Nanobody edits at a helical surface of SecD

The binder covers a mostly helical patch of the preprotein translocase subunit SecD from Burkholderiales, where alanines, glycines and a leucine lie among polar and charged side chains. The target, which may be a single domain of the protein, reads: MHAEDILPDTHDHVERHGVRIRKGTVGAFLANSRLWLDPACPVGQRRAAESALLRDAPALRALGLFDVLTPRDPGLRRLLDLG

The binder is a nanobody, and its starting sequence is: EVQLVESGGGLVQPGGSLRLSCAASGRTSLTTLMAWFRQAPGQEREFVAGIDLLFGETLYADSVRGRFTNSRDNSKNTLYLQMNSLRAEDTAVYYCAASLVYDPDRIRTPSHYAYWGQGTLVTVSS

Computed backbone of the complex, before any changes:
Amino acid sequence: MHAEDILPDTHDHVERHGVRIRKGTVGAFLANSRLWLDPACPVGQRRAAESALLRDAPALRALGLFDVLTPRDPGLRRLLDLG
Amino acid sequence: EVQLVESGGGLVQPGGSLRLSCAASGRTSLTTLMAWFRQAPGQEREFVAGIDLLFGETLYADSVRGRFTNSRDNSKNTLYLQMNSLRAEDTAVYYCAASLVYDPDRIRTPSHYAYWGQGTLVTVSS
């Protein structure tokens, strides 16, 4: 199975189990996670990153990411309810 | 913090061209979205063009599509807006904006952007 079979280059999202999944969802998660974990992040920006992480979490679950991987950071695991 | 400084505004005749620059400095490595907005007197701030810095895609308002081109020089941390075929209705103060938070559904939304430049005036007039 090639990446194009899952998310063709001409589409910016697909639906899985009633959840919209955007191209680059894992990349977006990494970017917002790095911001959320940054101790120098302003409070307002940290709260915005947190909201983005929580909004994107259903797409990551629909992809099965957390079936095989888990964040190393305990705070991030607590935020995402991943034990 | 991110600092943004726009330049390149001026007076131009209809059908003319200008290139705006937005120089970014500070903690720019965490920036995920940048955009140009404009505001004419008595009007709300309007989305013009945006760039998704994680995936390299650009978006344009329908009113400028085909006439304006957004591009970036990574080596200079500078965002450019090439404006061709200018019209009187393009007259506005143009603002550069940046966000650290990645949310591509809000690239057109001014409240998503935490960092703003001072603006540069573009006047299109005979």
């Amino acid at each position: 199975m090639h990446a194009e079979d899952i998310l063709p280059d001409t589409h910016d999202h697909v639906e899985r189990h009633g959840v919209r999944i955007r191209k680059g969802t894992v990349g977006a998660f990494l970017a917002n996670s790095r911001l959320w974990l940054d101790p120098a992040c302003p409070v307002g920006q940290r709260r915005a990153a947190e909201s983005a992480l929580l909004r994107d979490a259903p797409a990551l679950r629909a992809l099965g990411l957390f079936d095989v991987l888990t964040p190393r950071d305990p705070g991030l695991r607590r935020l995402l309810d991943l034990g | 913090e991110v600092q943004l400084v726009e330049s390149g505004g001026g007076l131009v005749q209809p059908g003319g061209s200008l290139r705006l620059s937005c120089a970014a400095s500070g903690r720019t490595s965490l920036t995920t979205l940048m955009a140009w907005f404009r505001q004419a007197p008595g009007q709300e701030r309007e989305f013009v063009a945006g760039i998704d810095l994680l995936f390299g895609e650009t978006l344009y308002a329908d009113s400028v599509r085909g006439r304006f081109t957004n591009s970036r020089d990574n080596s200079k941390n500078t965002l450019y807006l090439q404006m061709n075929s200018l019209r009187a209705e393009d007259t506005a103060v143009y603002y550069c904006a940046a966000s650290l938070v990645y949310d591509p559904d809000r690239i057109r939304t001014p409240s998503h952007y935490a960092y703003w430049g001072q603006g540069t005036l573009v006047t299109v007039s005979s």

Every structure and effect on binding here is computed rather than measured. Numbering runs sequentially along each chain, not by an antibody scheme.

At the start, CDR3 supplies most of the interface through Leu100 to Asp105. In CDR2, Leu54 and Phe55 rest on small target residues, and in CDR1, Arg27 forms a salt bridge with the target's Asp38.

Round 1 combines V101N and D103Y. Val101 lies against the target's Leu35, Ala48 and Ala49, and Asp103 pairs with its Arg55. The edits appear highly detrimental to predicted binding. The nanobody cannot be placed reliably, perhaps because a hydrophobic contact and a salt bridge disappear together.

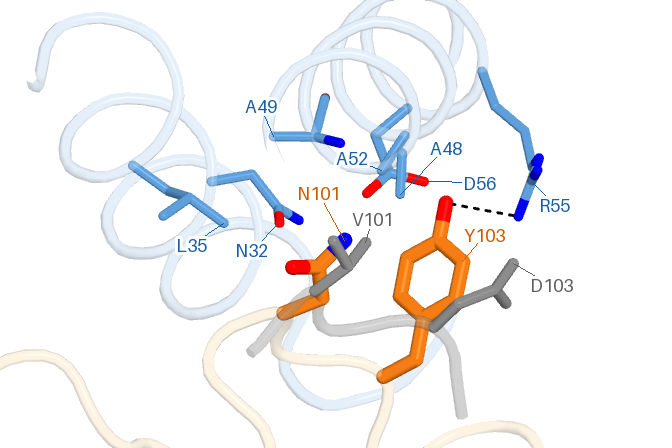
V101N and D103Y, with old side chains gray, new ones orange and target residues blue, including Leu35, Ala48 and Arg55. Each close-up shows one of several predicted models, with close polar atoms joined by dashes; the text goes by what most predictions agree on, which may be fewer bonds.

Round 2 tries F55D, replacing a ring that covers the target's Gly24 and Gly27. The computed effect is about neutral, and the edit is not kept. Aspartate finds no lasting partner, suggesting that the ring contributes little.

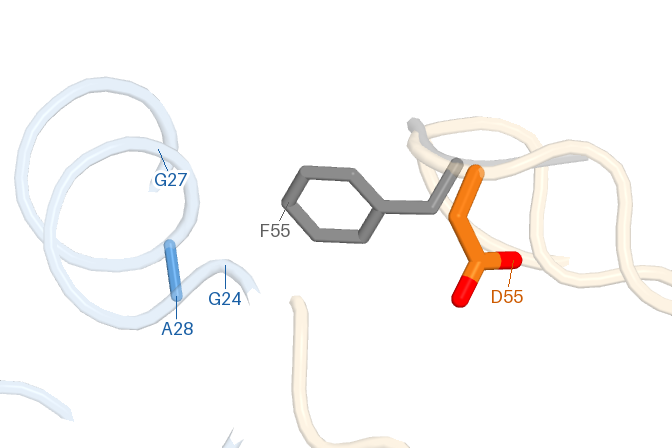
F55D beside the target's Gly24, Gly27 and Ala28.

Round 3 replaces the same ring through F55I and adds T31I at a CDR1 position without steady target contact. On this prediction, binding would be stronger, and the design becomes the running best. Ile55 meets the target's Lys23, while Ile31 stays unengaged. The binder's Ala114 gains contact with target Gln45, and Val101 leaves target Ala49. Neither edit can be credited alone.

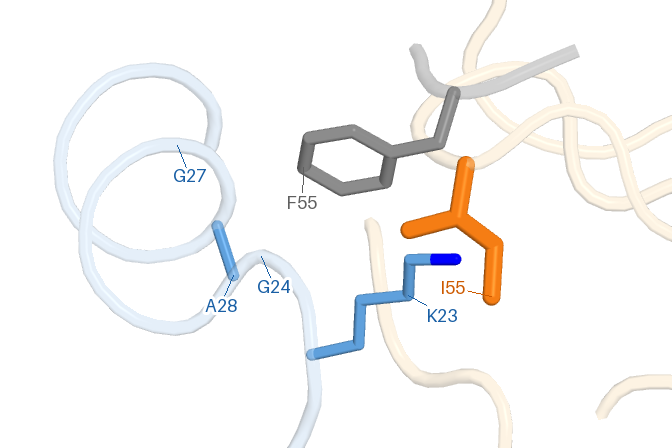
F55I with the target's Lys23, Gly24 and Gly27.

Round 4 makes V101F, where valine now nestles among the target's Leu35, Gln45 and Ala48. This binder is predicted to stick far worse than the running best. The ring reaches target Asn32, Ala48, Ala49 and Ala52, while the binder's Tyr115 loses its hydrogen bond and packing with Gln45. Phenylalanine is probably too bulky for the valine's niche.

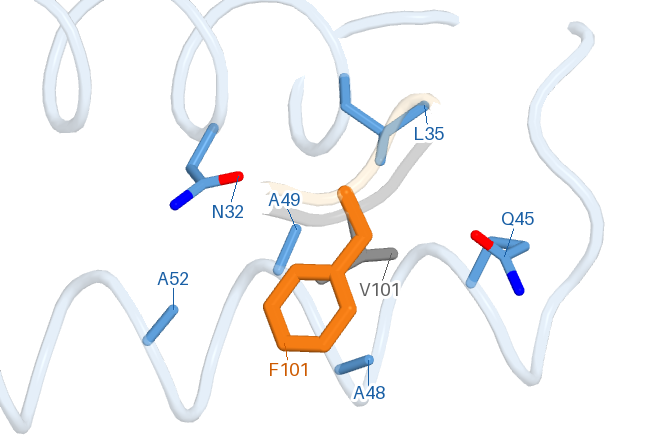
V101F among the target's Asn32, Leu35, Gln45, Ala48 and Ala52.

Round 5 applies D103E and D105G to aspartates that pair with the target's Arg55 and Arg22, respectively. The combination appears harmful to modelled binding. Glu103 keeps its salt bridge and also touches target Ala52, but Gly105 holds nothing. Losing the Arg22 pairing is the likelier cause, though the edits are not separated.

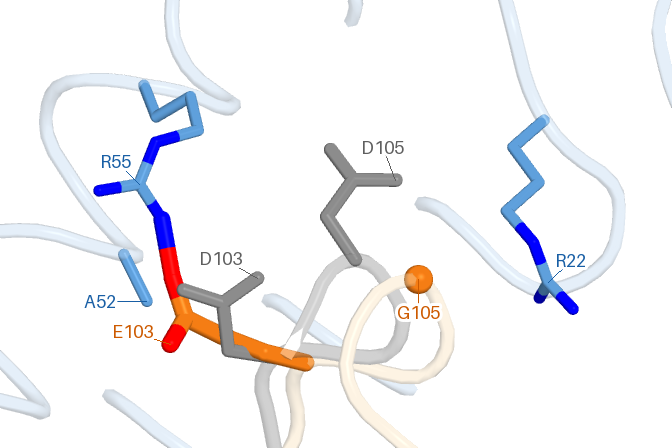
D103E and D105G with the target's Arg22, Ala52 and Arg55.

Round 6 joins V101F to Y115T. Both old residues touch the target's Gln45, and the valine also meets Leu35 and Ala48. The predicted effect is strongly detrimental. Phe101 shifts as before, and Thr115 has no stable contact. Since V101F alone is so costly, the threonine's share is unclear.

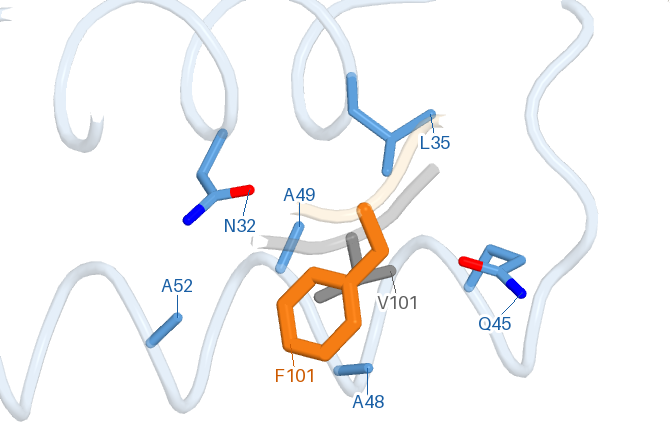
V101F near the target's Leu35, Gln45, Ala48 and Ala49.

Round 7 tests Y102F. Tyr102 rests on the target's Ala28 and makes a backbone hydrogen bond to its Asn32. On this prediction, binding would be weaker. Phenylalanine keeps both contacts, so they do not explain the result. Elsewhere, Leu100 gains a backbone hydrogen bond to target Gln45 and Val101 regains Ala49, but Tyr115 lets go of Gln45. Removing the hydroxyl may change how the loop sits.

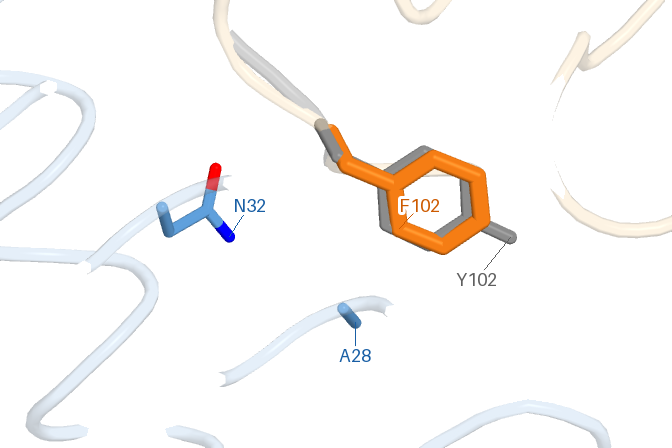
Y102F beside the target's Ala28 and Asn32.

Round 8 pairs E57Q with Y115K. Glu57 in CDR2 lies near the target's similarly charged Asp12, and Tyr115 holds its Gln45. This binder is expected to stick worse than the running best. Both new side chains only graze those neighbours, so losing the tyrosine's contacts plausibly outweighs any relief of repulsion.

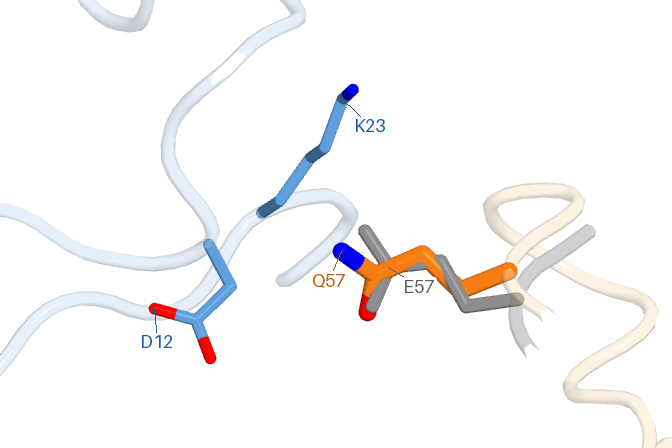
E57Q with the target's Asp12 and Lys23.

Round 9 makes L53I at a CDR2 position with no consistent target contact. The edit appears inconsequential for predicted binding and is set aside. Isoleucine is equally unengaged, which probably explains the indifference.

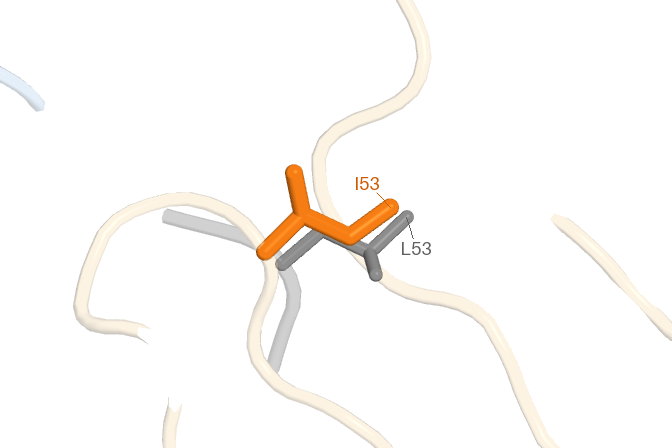
L53I, with no target residue near enough to draw.

Round 10 tries L54I, where leucine now lies over the target's Gly27 and Ala28. The computed effect is favorable, and the edit is carried forward. Ile54 touches only Gly27, and the binder's Ala114 leaves target Gln45. The contacts do not explain the gain, although branching close to the backbone may suit this loop.

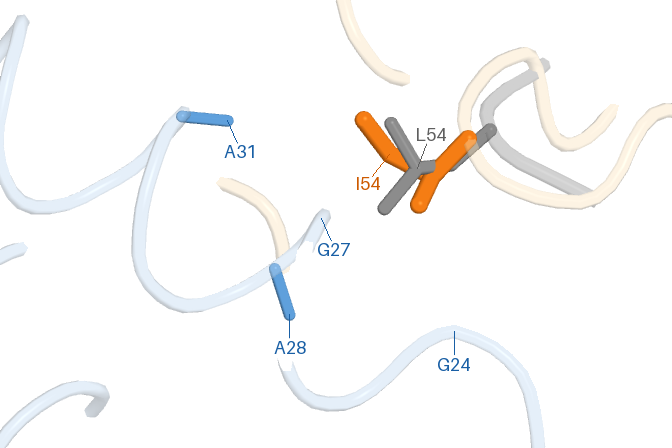
L54I over the target's Gly27, Ala28 and Ala31.

Round 11 combines I54V and L100K, at residues touching the target's Gly27 and Leu35, respectively. On this prediction, the pair would strengthen binding, and both edits enter the running best. Each contact survives, with lysine presumably using the hydrocarbon part of its side chain. Leu30 in CDR1 also settles against target Arg34, Leu35 and Asp38, which may account for the gain.

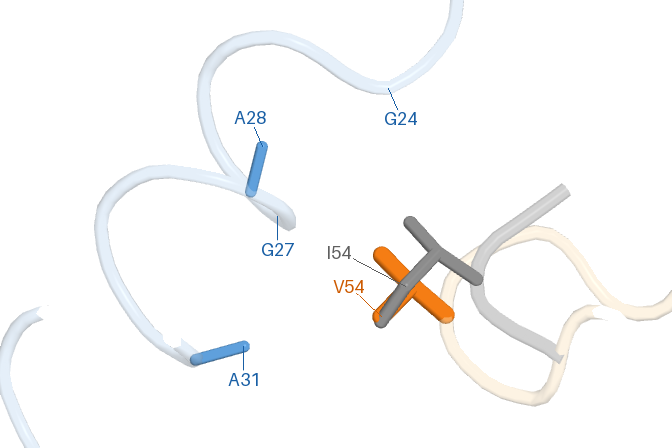
I54V near the target's Gly24, Gly27 and Ala28.

Round 12 brings V54I and S111E. Val54 sits on the target's Gly27, while Ser111 in CDR3 has no regular partner. This binder is predicted to stick about as well as the running best, which stays in place. Ile54 adds target Ala31, and Glu111 remains unengaged. Valine and isoleucine seem interchangeable here, hinting that L100K matters in round 11, though S111E clouds the comparison.

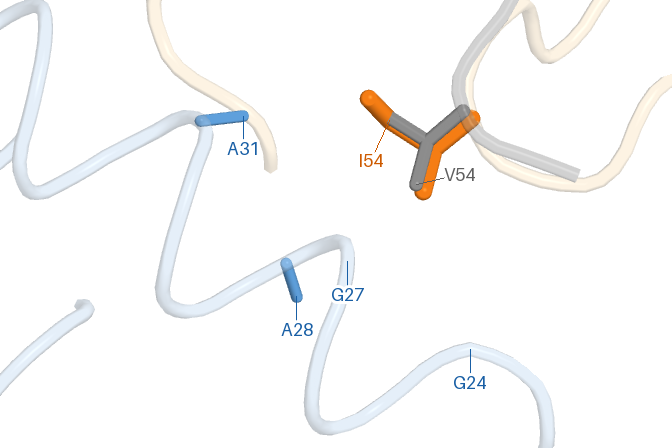
V54I beside the target's Gly27 and Ala31.

Round 13 makes Y102V and Y115R, replacing one tyrosine at the target's Ala28 and Asn32 and another at its Gln45. The edits appear severely detrimental to computed binding. No dependable model of the complex emerges. One or both rings may be needed to seat CDR3.

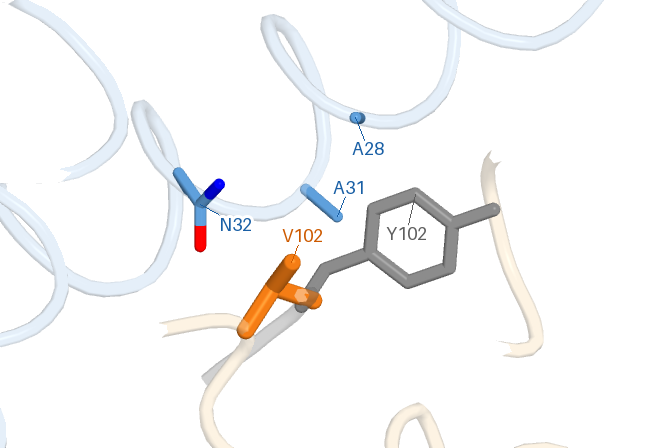
Y102V with the target's Ala28, Ala31 and Asn32.

Round 14 introduces V54M and V101M. Val54 touches the target's Gly27, and Val101 its Leu35, Gln45 and Ala48. The modelled effect is strongly unfavorable. Met54 adds target Ala31, and Met101 trades Gln45 for Ala49. The binder's Tyr102 gains target Gly27 and Ala31, while Leu30 loses Leu35. Excess bulk at position 101 would fit round 4, but Met54 may contribute.

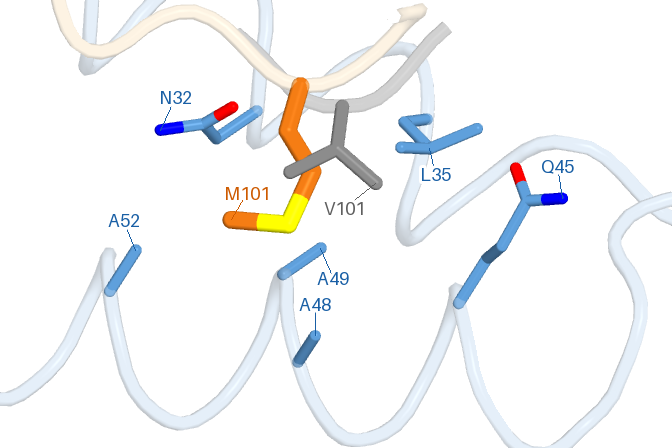
V101M among the target's Leu35, Gln45, Ala48 and Ala49.

Round 15 couples T32G with P104D. Thr32 in CDR1 just brushes the target's Ala31, and Pro104 now only skims its Arg22. On this prediction, binding would be much weaker. Gly32 has no lasting contact, while Asp104 leans on Arg22 and forms a salt bridge. Removing a proline and adding a glycine may loosen the loops more than that bridge can repay.

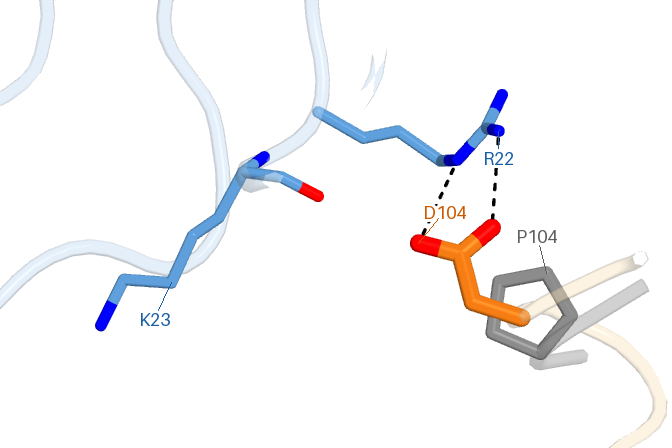
P104D beside the target's Arg22 and Lys23.

Round 16 tries K100F with P104D, where lysine lies on the target's Leu35 and proline skims its Arg22. This binder is expected to stick worse than the running best. Phe100 keeps Leu35 and Asp104 again bridges to Arg22, but the binder's Leu30 loses target Leu35 and Asp38. Either that displacement or the missing proline could be responsible.

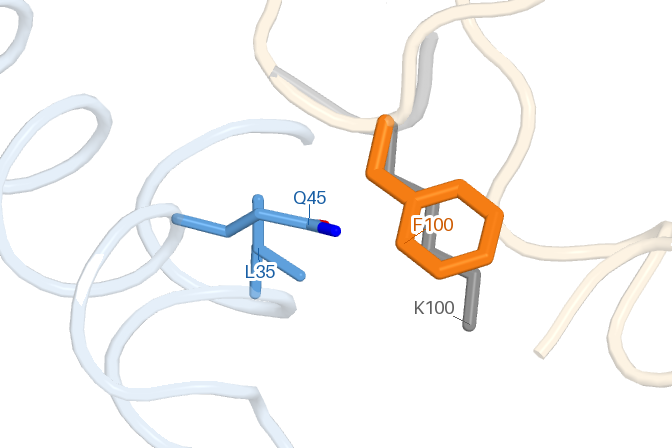
K100F with the target's Leu35 and Gln45.

The overall best design comes from round 11 and is predicted to bind far better than the start, with a confidently modelled interface. It carries T31I, L54V, F55I and L100K: EVQLVESGGGLVQPGGSLRLSCAASGRTSLITLMAWFRQAPGQEREFVAGIDLVIGETLYADSVRGRFTNSRDNSKNTLYLQMNSLRAEDTAVYYCAASKVYDPDRIRTPSHYAYWGQGTLVTVSS

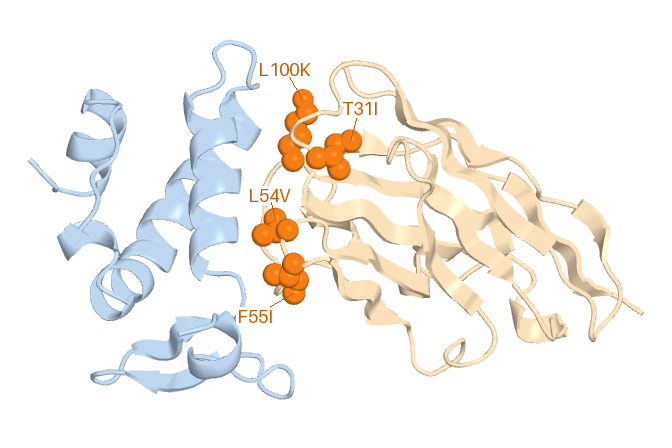
The final complex, with the target pale blue, the binder pale orange and side chains that differ from the start as orange spheres.

The predictions favor an interface carried by CDR3. They call for a compact hydrophobic residue at binder position 101, a valine set against the target's Leu35, Gln45 and Ala48. They also favor keeping Tyr102 at target Ala28 and Asn32, Tyr115 at Gln45, and the acidic Asp103 and Asp105 opposite Arg55 and Arg22. Around this core, valine or isoleucine at 54 suits target Gly27, and Lys100 and Leu30 share target Leu35. Binder Arg27 and Glu57 add salt bridges to Asp38 and Lys23 in the final model.

The clearest things to avoid are phenylalanine at 101 and removal of the Tyr102 hydroxyl, each tested alone. Combined edits also argue against asparagine or methionine at 101, and against giving up Pro104, Tyr115 or either CDR3 salt bridge, even when the new design makes fresh contacts.